Q: The target is a recombinase family protein from Kribbella.

Target sequence: MKLVHGDIMEIREKQKPYVAVYIRELPMMSASDFRRARDGLIRFGQSRGLKVDDIFEEKLESVPDAFTQMIAKLQAVKGNVLIIPGVHHLTGLGNHPMEVLAAFHSYGIEILIAGHVE

Starting minibinder: SPTLFQVAAELFLRGLARRAPPEARPLVEEARRAAERGDPEGFRRILRVAKERYSPGNPDFRAVFLQ

Here is the predicted structure of the unmutated complex.
Amino acid sequence: MKLVHGDIMEIREKQKPYVAVYIRELPMMSASDFRRARDGLIRFGQSRGLKVDDIFEEKLESVPDAFTQMIAKLQAVKGNVLIIPGVHHLTGLGNHPMEVLAAFHSYGIEILIAGHVE
Amino acid sequence: SPTLFQVAAELFLRGLARRAPPEARPLVEEARRAAERGDPEGFRRILRVAKERYSPGNPDFRAVFLQ
Repeated sequence: MKLVHGDIMEIREKQKPYVAVYIRELPMMSASDFRRARDGLIRFGQSRGLKVDDIFEEKLESVPDAFTQMIAKLQAVKGNVLIIPGVHHLTGLGNHPMEVLAAFHSYGIEILIAGHVE
Repeated sequence: SPTLFQVAAELFLRGLARRAPPEARPLVEEARRAAERGDPEGFRRILRVAKERYSPGNPDFRAVFLQ
């Protein structure tokens, strides 16, 4: 039951995903904690062979300024990657962070959670 | 079919609307209309006005913006 066209060439070209980081200020996070977390996300991406293209930083008390700007970038290309420190950075974007994750997944965005892999 | 912005904005507005004081509802509806037409700049601008105007007296509403 093998294809007579079993010589299907792998046409997988070089795929350079757009890689974004999203991180928000939290009430208990000092400025130095924030910088460490941000820099850690960049290193997390590097450890996975991903070059971070843009970093979106949300202020503690904000309409979702950085988040909506990030979405404008993510909508242009399929196969995008979003790196976040933890799911709790998405809680301010609706009822449940899992609904946000599901929406991103349905749009073809892969979310990597840096804290999870540790 | 909706864009990712429209989906994400609706999720945010669902949470916001539950905590909006009655006097903020016209601005919440304006933000909803901006989201429906795919206008992120308008969405943010309207929400910023609502936050500034109604957060000081409404801690539950303010909490939405503290994320």

All structures and binding effects here are predictions from computer models, not measurements.

What happens to binding when the binder carries R44G+R48Q?

A: Binding probably deteriorates sharply. In the binder's third helix, R44 hydrogen-bonds to target T68 and R48 forms a salt bridge with target D65. Glycine and glutamine lose both links and only graze this patch. Either swap could be responsible.

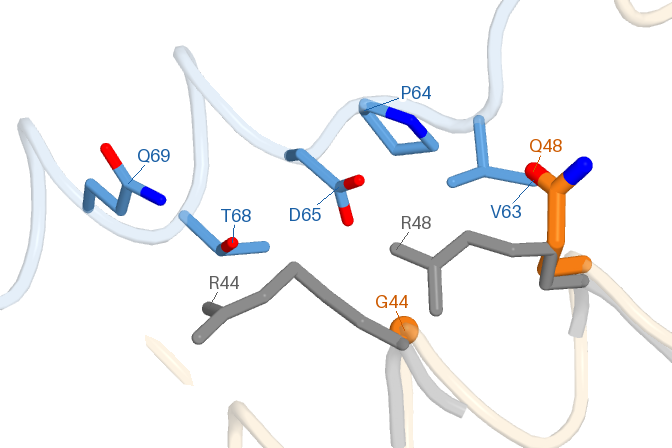
R44G+R48Q beside target V63, D65 and T68, with old side chains gray, new ones orange and target residues blue. Throughout, dashed lines are the polar contacts of just the one model drawn; the description keeps to bonds found in a majority of the models.

Q: How would L11M+R18G change engagement with the target?

A: Predicted engagement is about unchanged. In the binder's first helix, methionine rests against target E99 and V100 just as the similarly hydrophobic leucine does, and R18 has no steady contact to lose.

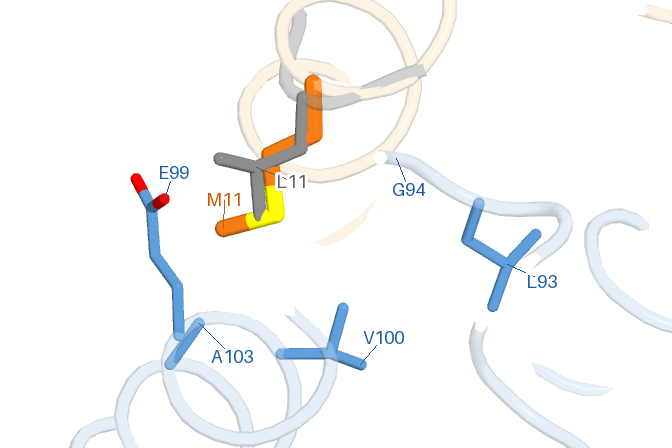
L11M beside target E99 and V100.

Q: Is L4K+R14Y likely to strengthen binding?

A: No, it probably weakens it greatly. Binder L4 normally nestles among target I71, Q75, A103, F104 and Y107, while R14 pairs with target E99. A charge in that largely hydrophobic pocket is a plausible culprit, but the variant has no reliable pose, and both swaps come together.

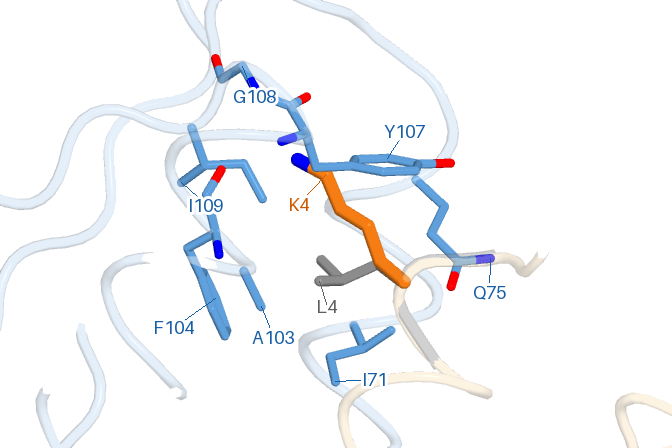
L4K, laid onto the earlier design's pose, near target I71, F104 and Y107.

Q: What happens with R44L?

A: Binding probably improves, making this the running best. Leucine gives up arginine's hydrogen bond to target T68 but lies across V63, P64, D65 and T68. That broader nonpolar cover seems to be worth more than the bond.

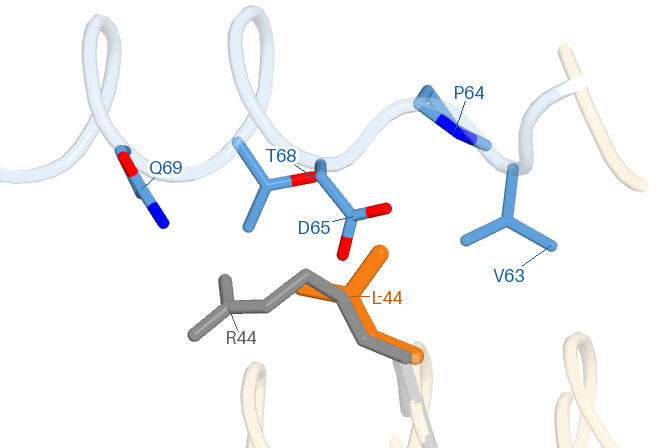
R44L beside target V63, P64, D65 and T68.

Q: How would L11G change engagement?

A: It is predicted to weaken it. Glycine abandons leucine's packing against target E99 and V100 and merely brushes L93 and N95. Its flexibility may also loosen the binder's first helix.

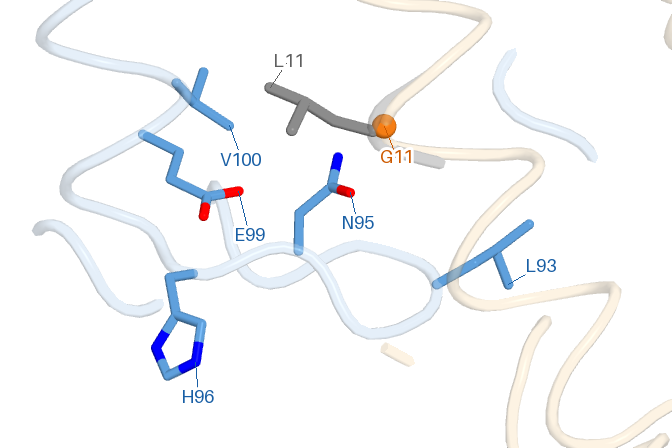
L11G near target L93, N95, E99 and V100.

Q: Is R14A likely to strengthen binding?

A: No, it is probably neutral. The salt bridge to target E99 disappears, while binder R19 picks up a hydrogen bond to target N95. The bridge looks dispensable, which points suspicion toward L4K in the earlier pair, though tyrosine at 14 is not cleared.

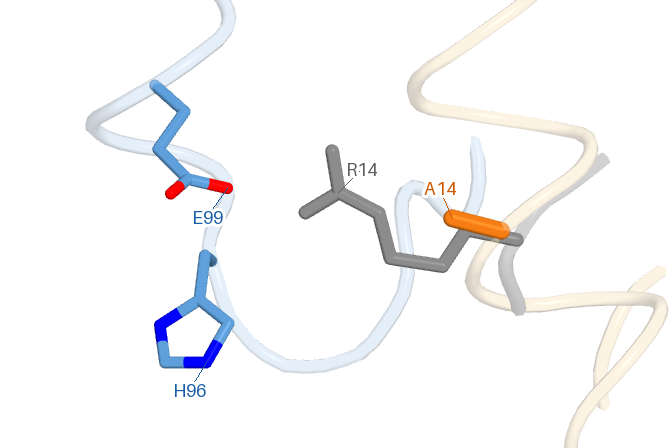
R14A near target H96 and E99.

Q: What happens when the binder carries L66F?

A: Binding probably stays level. In the binder's fourth helix, phenylalanine leans on target L60 and E61 as leucine does, so the larger ring apparently adds little.

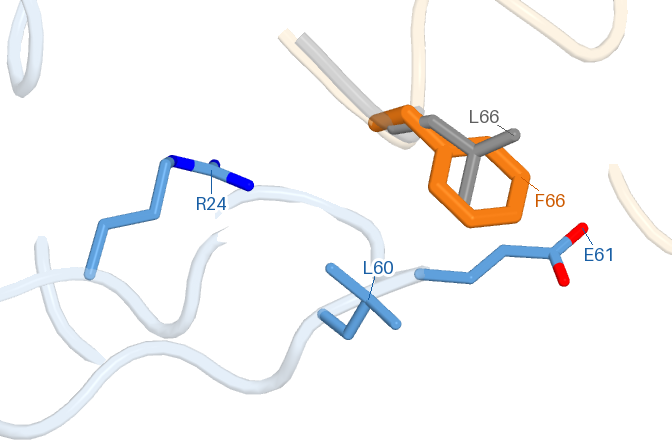
L66F beside target L60 and E61.

Q: How would A8M+L66R change engagement?

A: It is expected to strengthen it, and both swaps join R44L in the running best. Binder A8 hardly reaches the target, whereas methionine extends to F67, V100, A103 and F104, plausibly filling a hydrophobic hollow. R66 keeps contact with target E61 but not L60. This pair alone cannot apportion the credit.

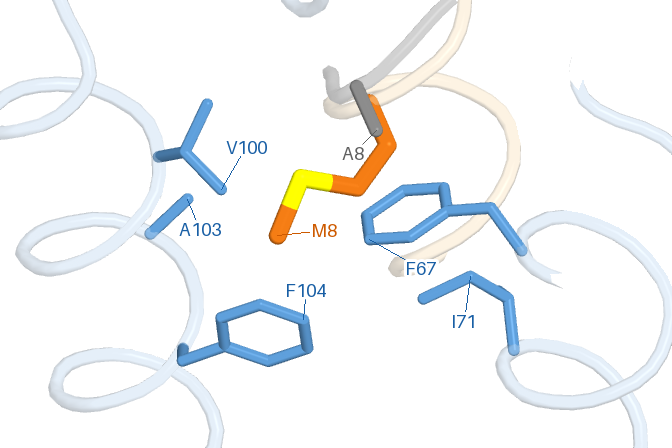
A8M among target F67, V100, A103 and F104.

Q: Is R18Q+L44Y likely to strengthen binding?

A: No, it probably weakens it greatly. Tyrosine hydrogen-bonds to target D65 but loses leucine's contacts with P64 and T68, and neighboring binder R48 loses its salt bridge to D65. The ring may be too bulky here. R18Q removes only a glancing touch on target N95, so it seems the less likely cause.

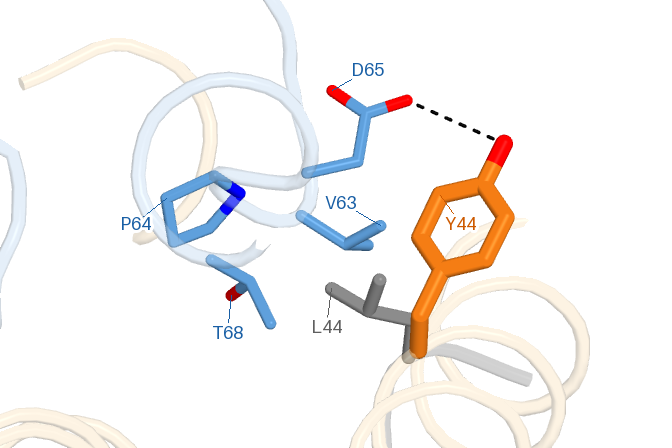
L44Y beside target V63, P64, D65 and T68.

Q: What happens with R66L?

A: Binding probably stays level, so R66 remains. Both side chains rest against target E61. Since undoing L66R costs nothing evident, the earlier gain appears to come from A8M.

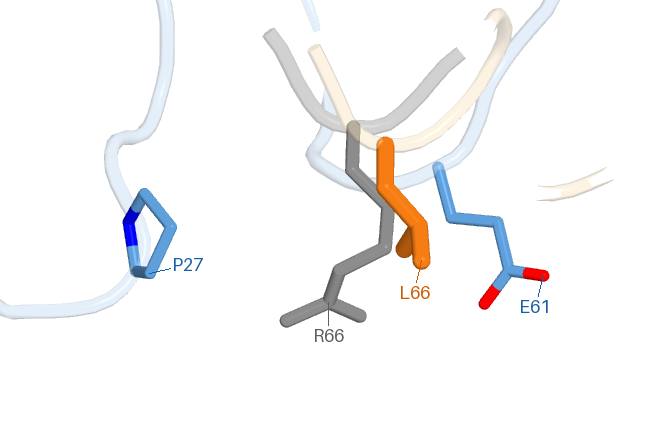
R66L near target P27 and E61.

Q: How would R19I change engagement?

A: Predicted engagement hardly moves. Isoleucine drops arginine's hydrogen bond to target N95 and finds no steady partner, suggesting that this bond contributes little.

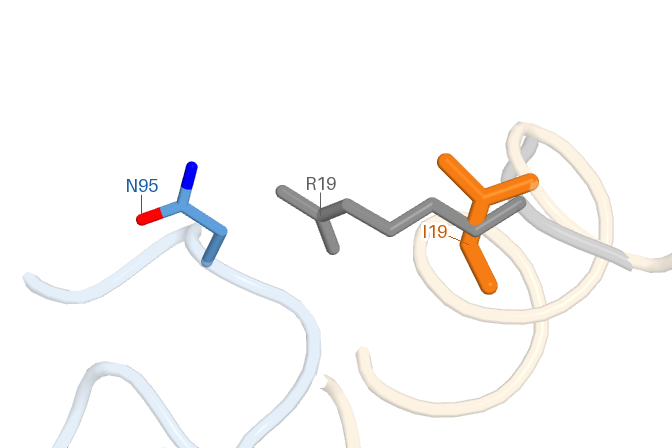
R19I near target N95.

Q: Is M8L+L44A likely to strengthen binding?

A: No, it probably weakens it greatly. Leucine at 8 keeps methionine's target neighbors and adds I71, while alanine at 44 only skims target D65 and T68. The lost cover at 44 is the more visible explanation, although a poorer fit of branched leucine at 8 remains possible.

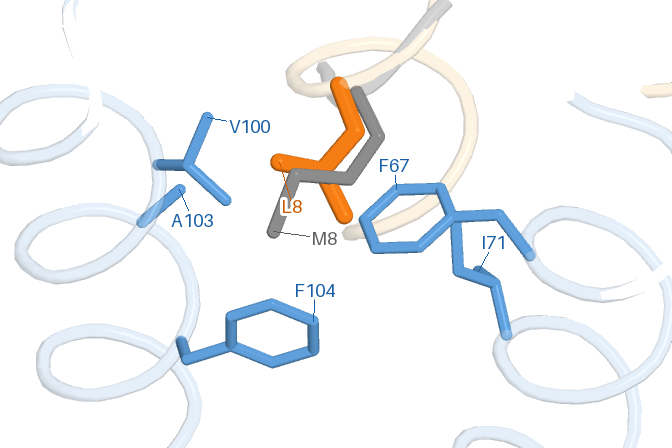
M8L among target F67, I71, V100, A103 and F104.

Q: What happens when the binder carries F12Y+G15K?

A: Binding probably improves, and both swaps enter the running best. Tyrosine keeps phenylalanine's packing on target P64 and L93, and its backbone now hydrogen-bonds to that of L93. Where glycine has no steady contact, lysine lies along target G92, G94 and N95 and hydrogen-bonds to the backbone of T91. Its long chain and terminal amine seem suited to this loop, but neither swap is tested alone.

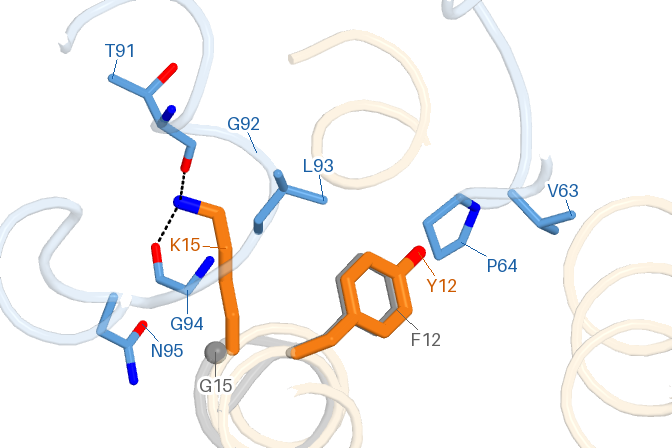
F12Y+G15K beside target P64 and T91 through N95.

Q: How would L44Q+K51Y change engagement?

A: It is predicted to weaken it. Glutamine hydrogen-bonds to target T68 and the P64 backbone, but packs only against T68. Tyrosine at 51 hydrogen-bonds to target E61 while giving up lysine's contacts with S62 and V63. At both positions, new polar links may fail to repay the lost packing.

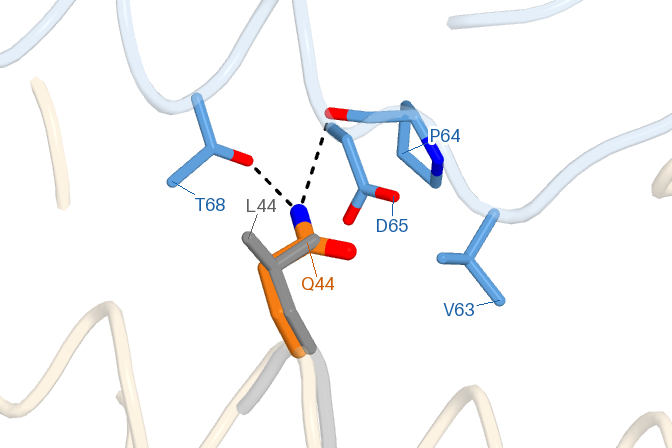
L44Q beside target P64, D65 and T68.

Q: Is Q67S likely to strengthen binding?

A: No, it is probably neutral. The binder's last residue trades packing on target G92 for backbone hydrogen bonds with R24, T91 and G92. The contacts do not explain why these bring no gain.

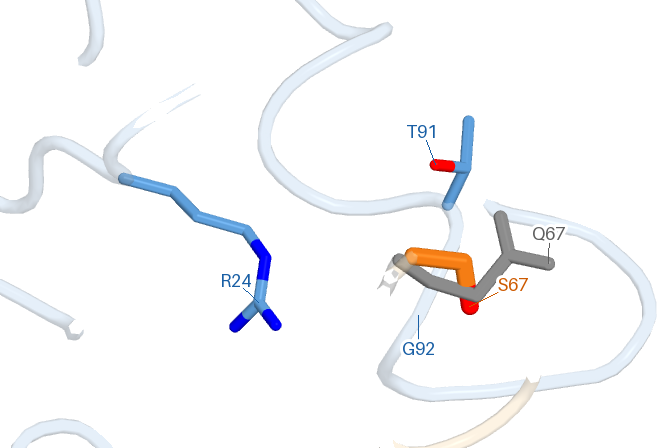
Q67S near target R24, T91 and G92.

Q: What happens with L11Y+Y12D?

A: Binding probably deteriorates. Tyrosine at 11 leaves target V100 and scarcely meets E99. Aspartate at 12 still touches target L93 and hydrogen-bonds to its backbone, but loses P64, and binder K15 shifts away from target T91 and G92. Either swap could cost hydrophobic contact.

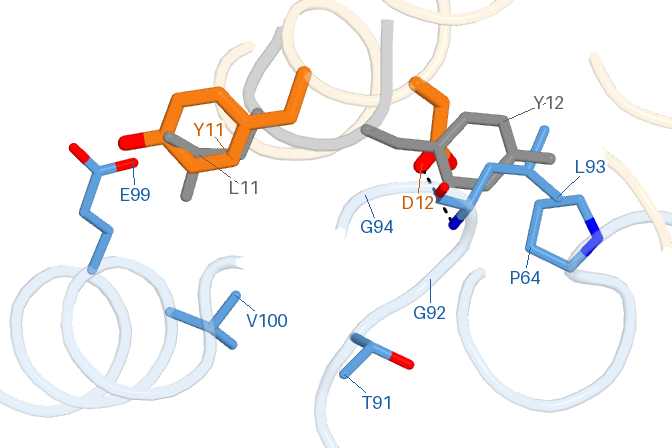
L11Y+Y12D near target P64, L93, E99 and V100.

Q: How would R66L change engagement on the present running best?

A: Predicted engagement is again about unchanged. Arginine here touches target L60 and E61, and leucine only E61, a difference that seems to matter little.

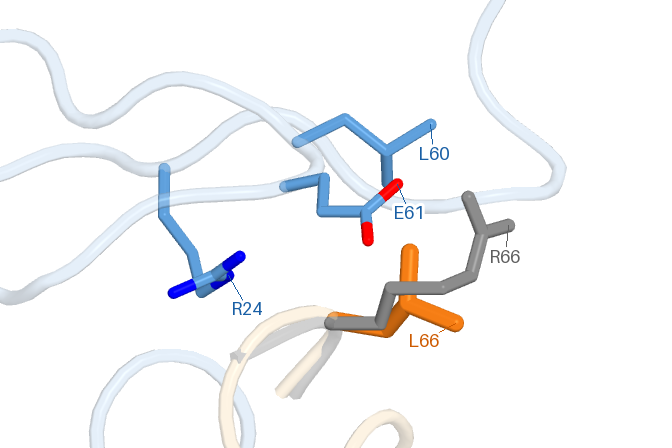
R66L near target L60 and E61.

Q: Which design comes out best overall?

A: The one carrying A8M+F12Y+G15K+R44L+L66R, which has a confidently modelled interface and is predicted to bind far better than the start.

Final sequence: SPTLFQVMAELYLRKLARRAPPEARPLVEEARRAAERGDPEGFLRILRVAKERYSPGNPDFRAVFRQ

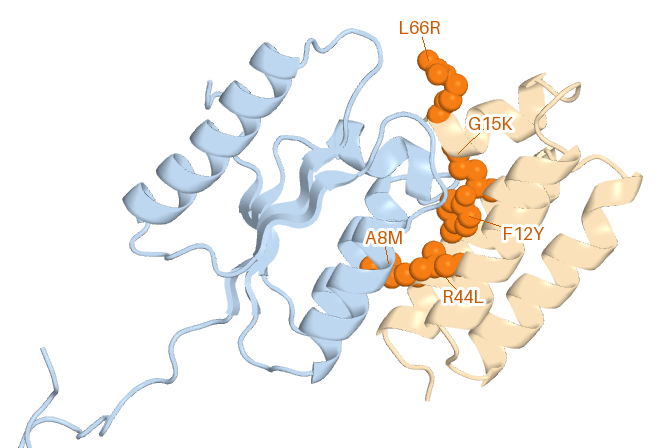
The whole final complex, with the target pale blue, the binder pale orange and side chains that differ from the start as orange spheres.

Q: What does this target want from a binder?

A: The predictions favor hydrophobic side chains along the binder's first helix: leucine at 4 near target I71, F104 and Y107, methionine at 8 reaching toward F67 and F104, and leucine or methionine at 11 against V100. They also favor tyrosine at 12 together with lysine at 15, against the target loop around L93.

On the binder's third helix, they favor leucine at 44 over target P64, D65 and T68, with R48 and K51 kept beside V63, though those two are changed only in pairs. Binder positions 14, 18, 19, 66 and 67 look more tolerant.

The clearest thing to avoid is glycine at 11. Paired swaps also caution against charge at 4 or 12, tyrosine at 11, and tiny, aromatic or polar replacements for L44. Overall, the predictions favor well-fitted packing, and extra hydrogen bonds do not reliably make up for its loss.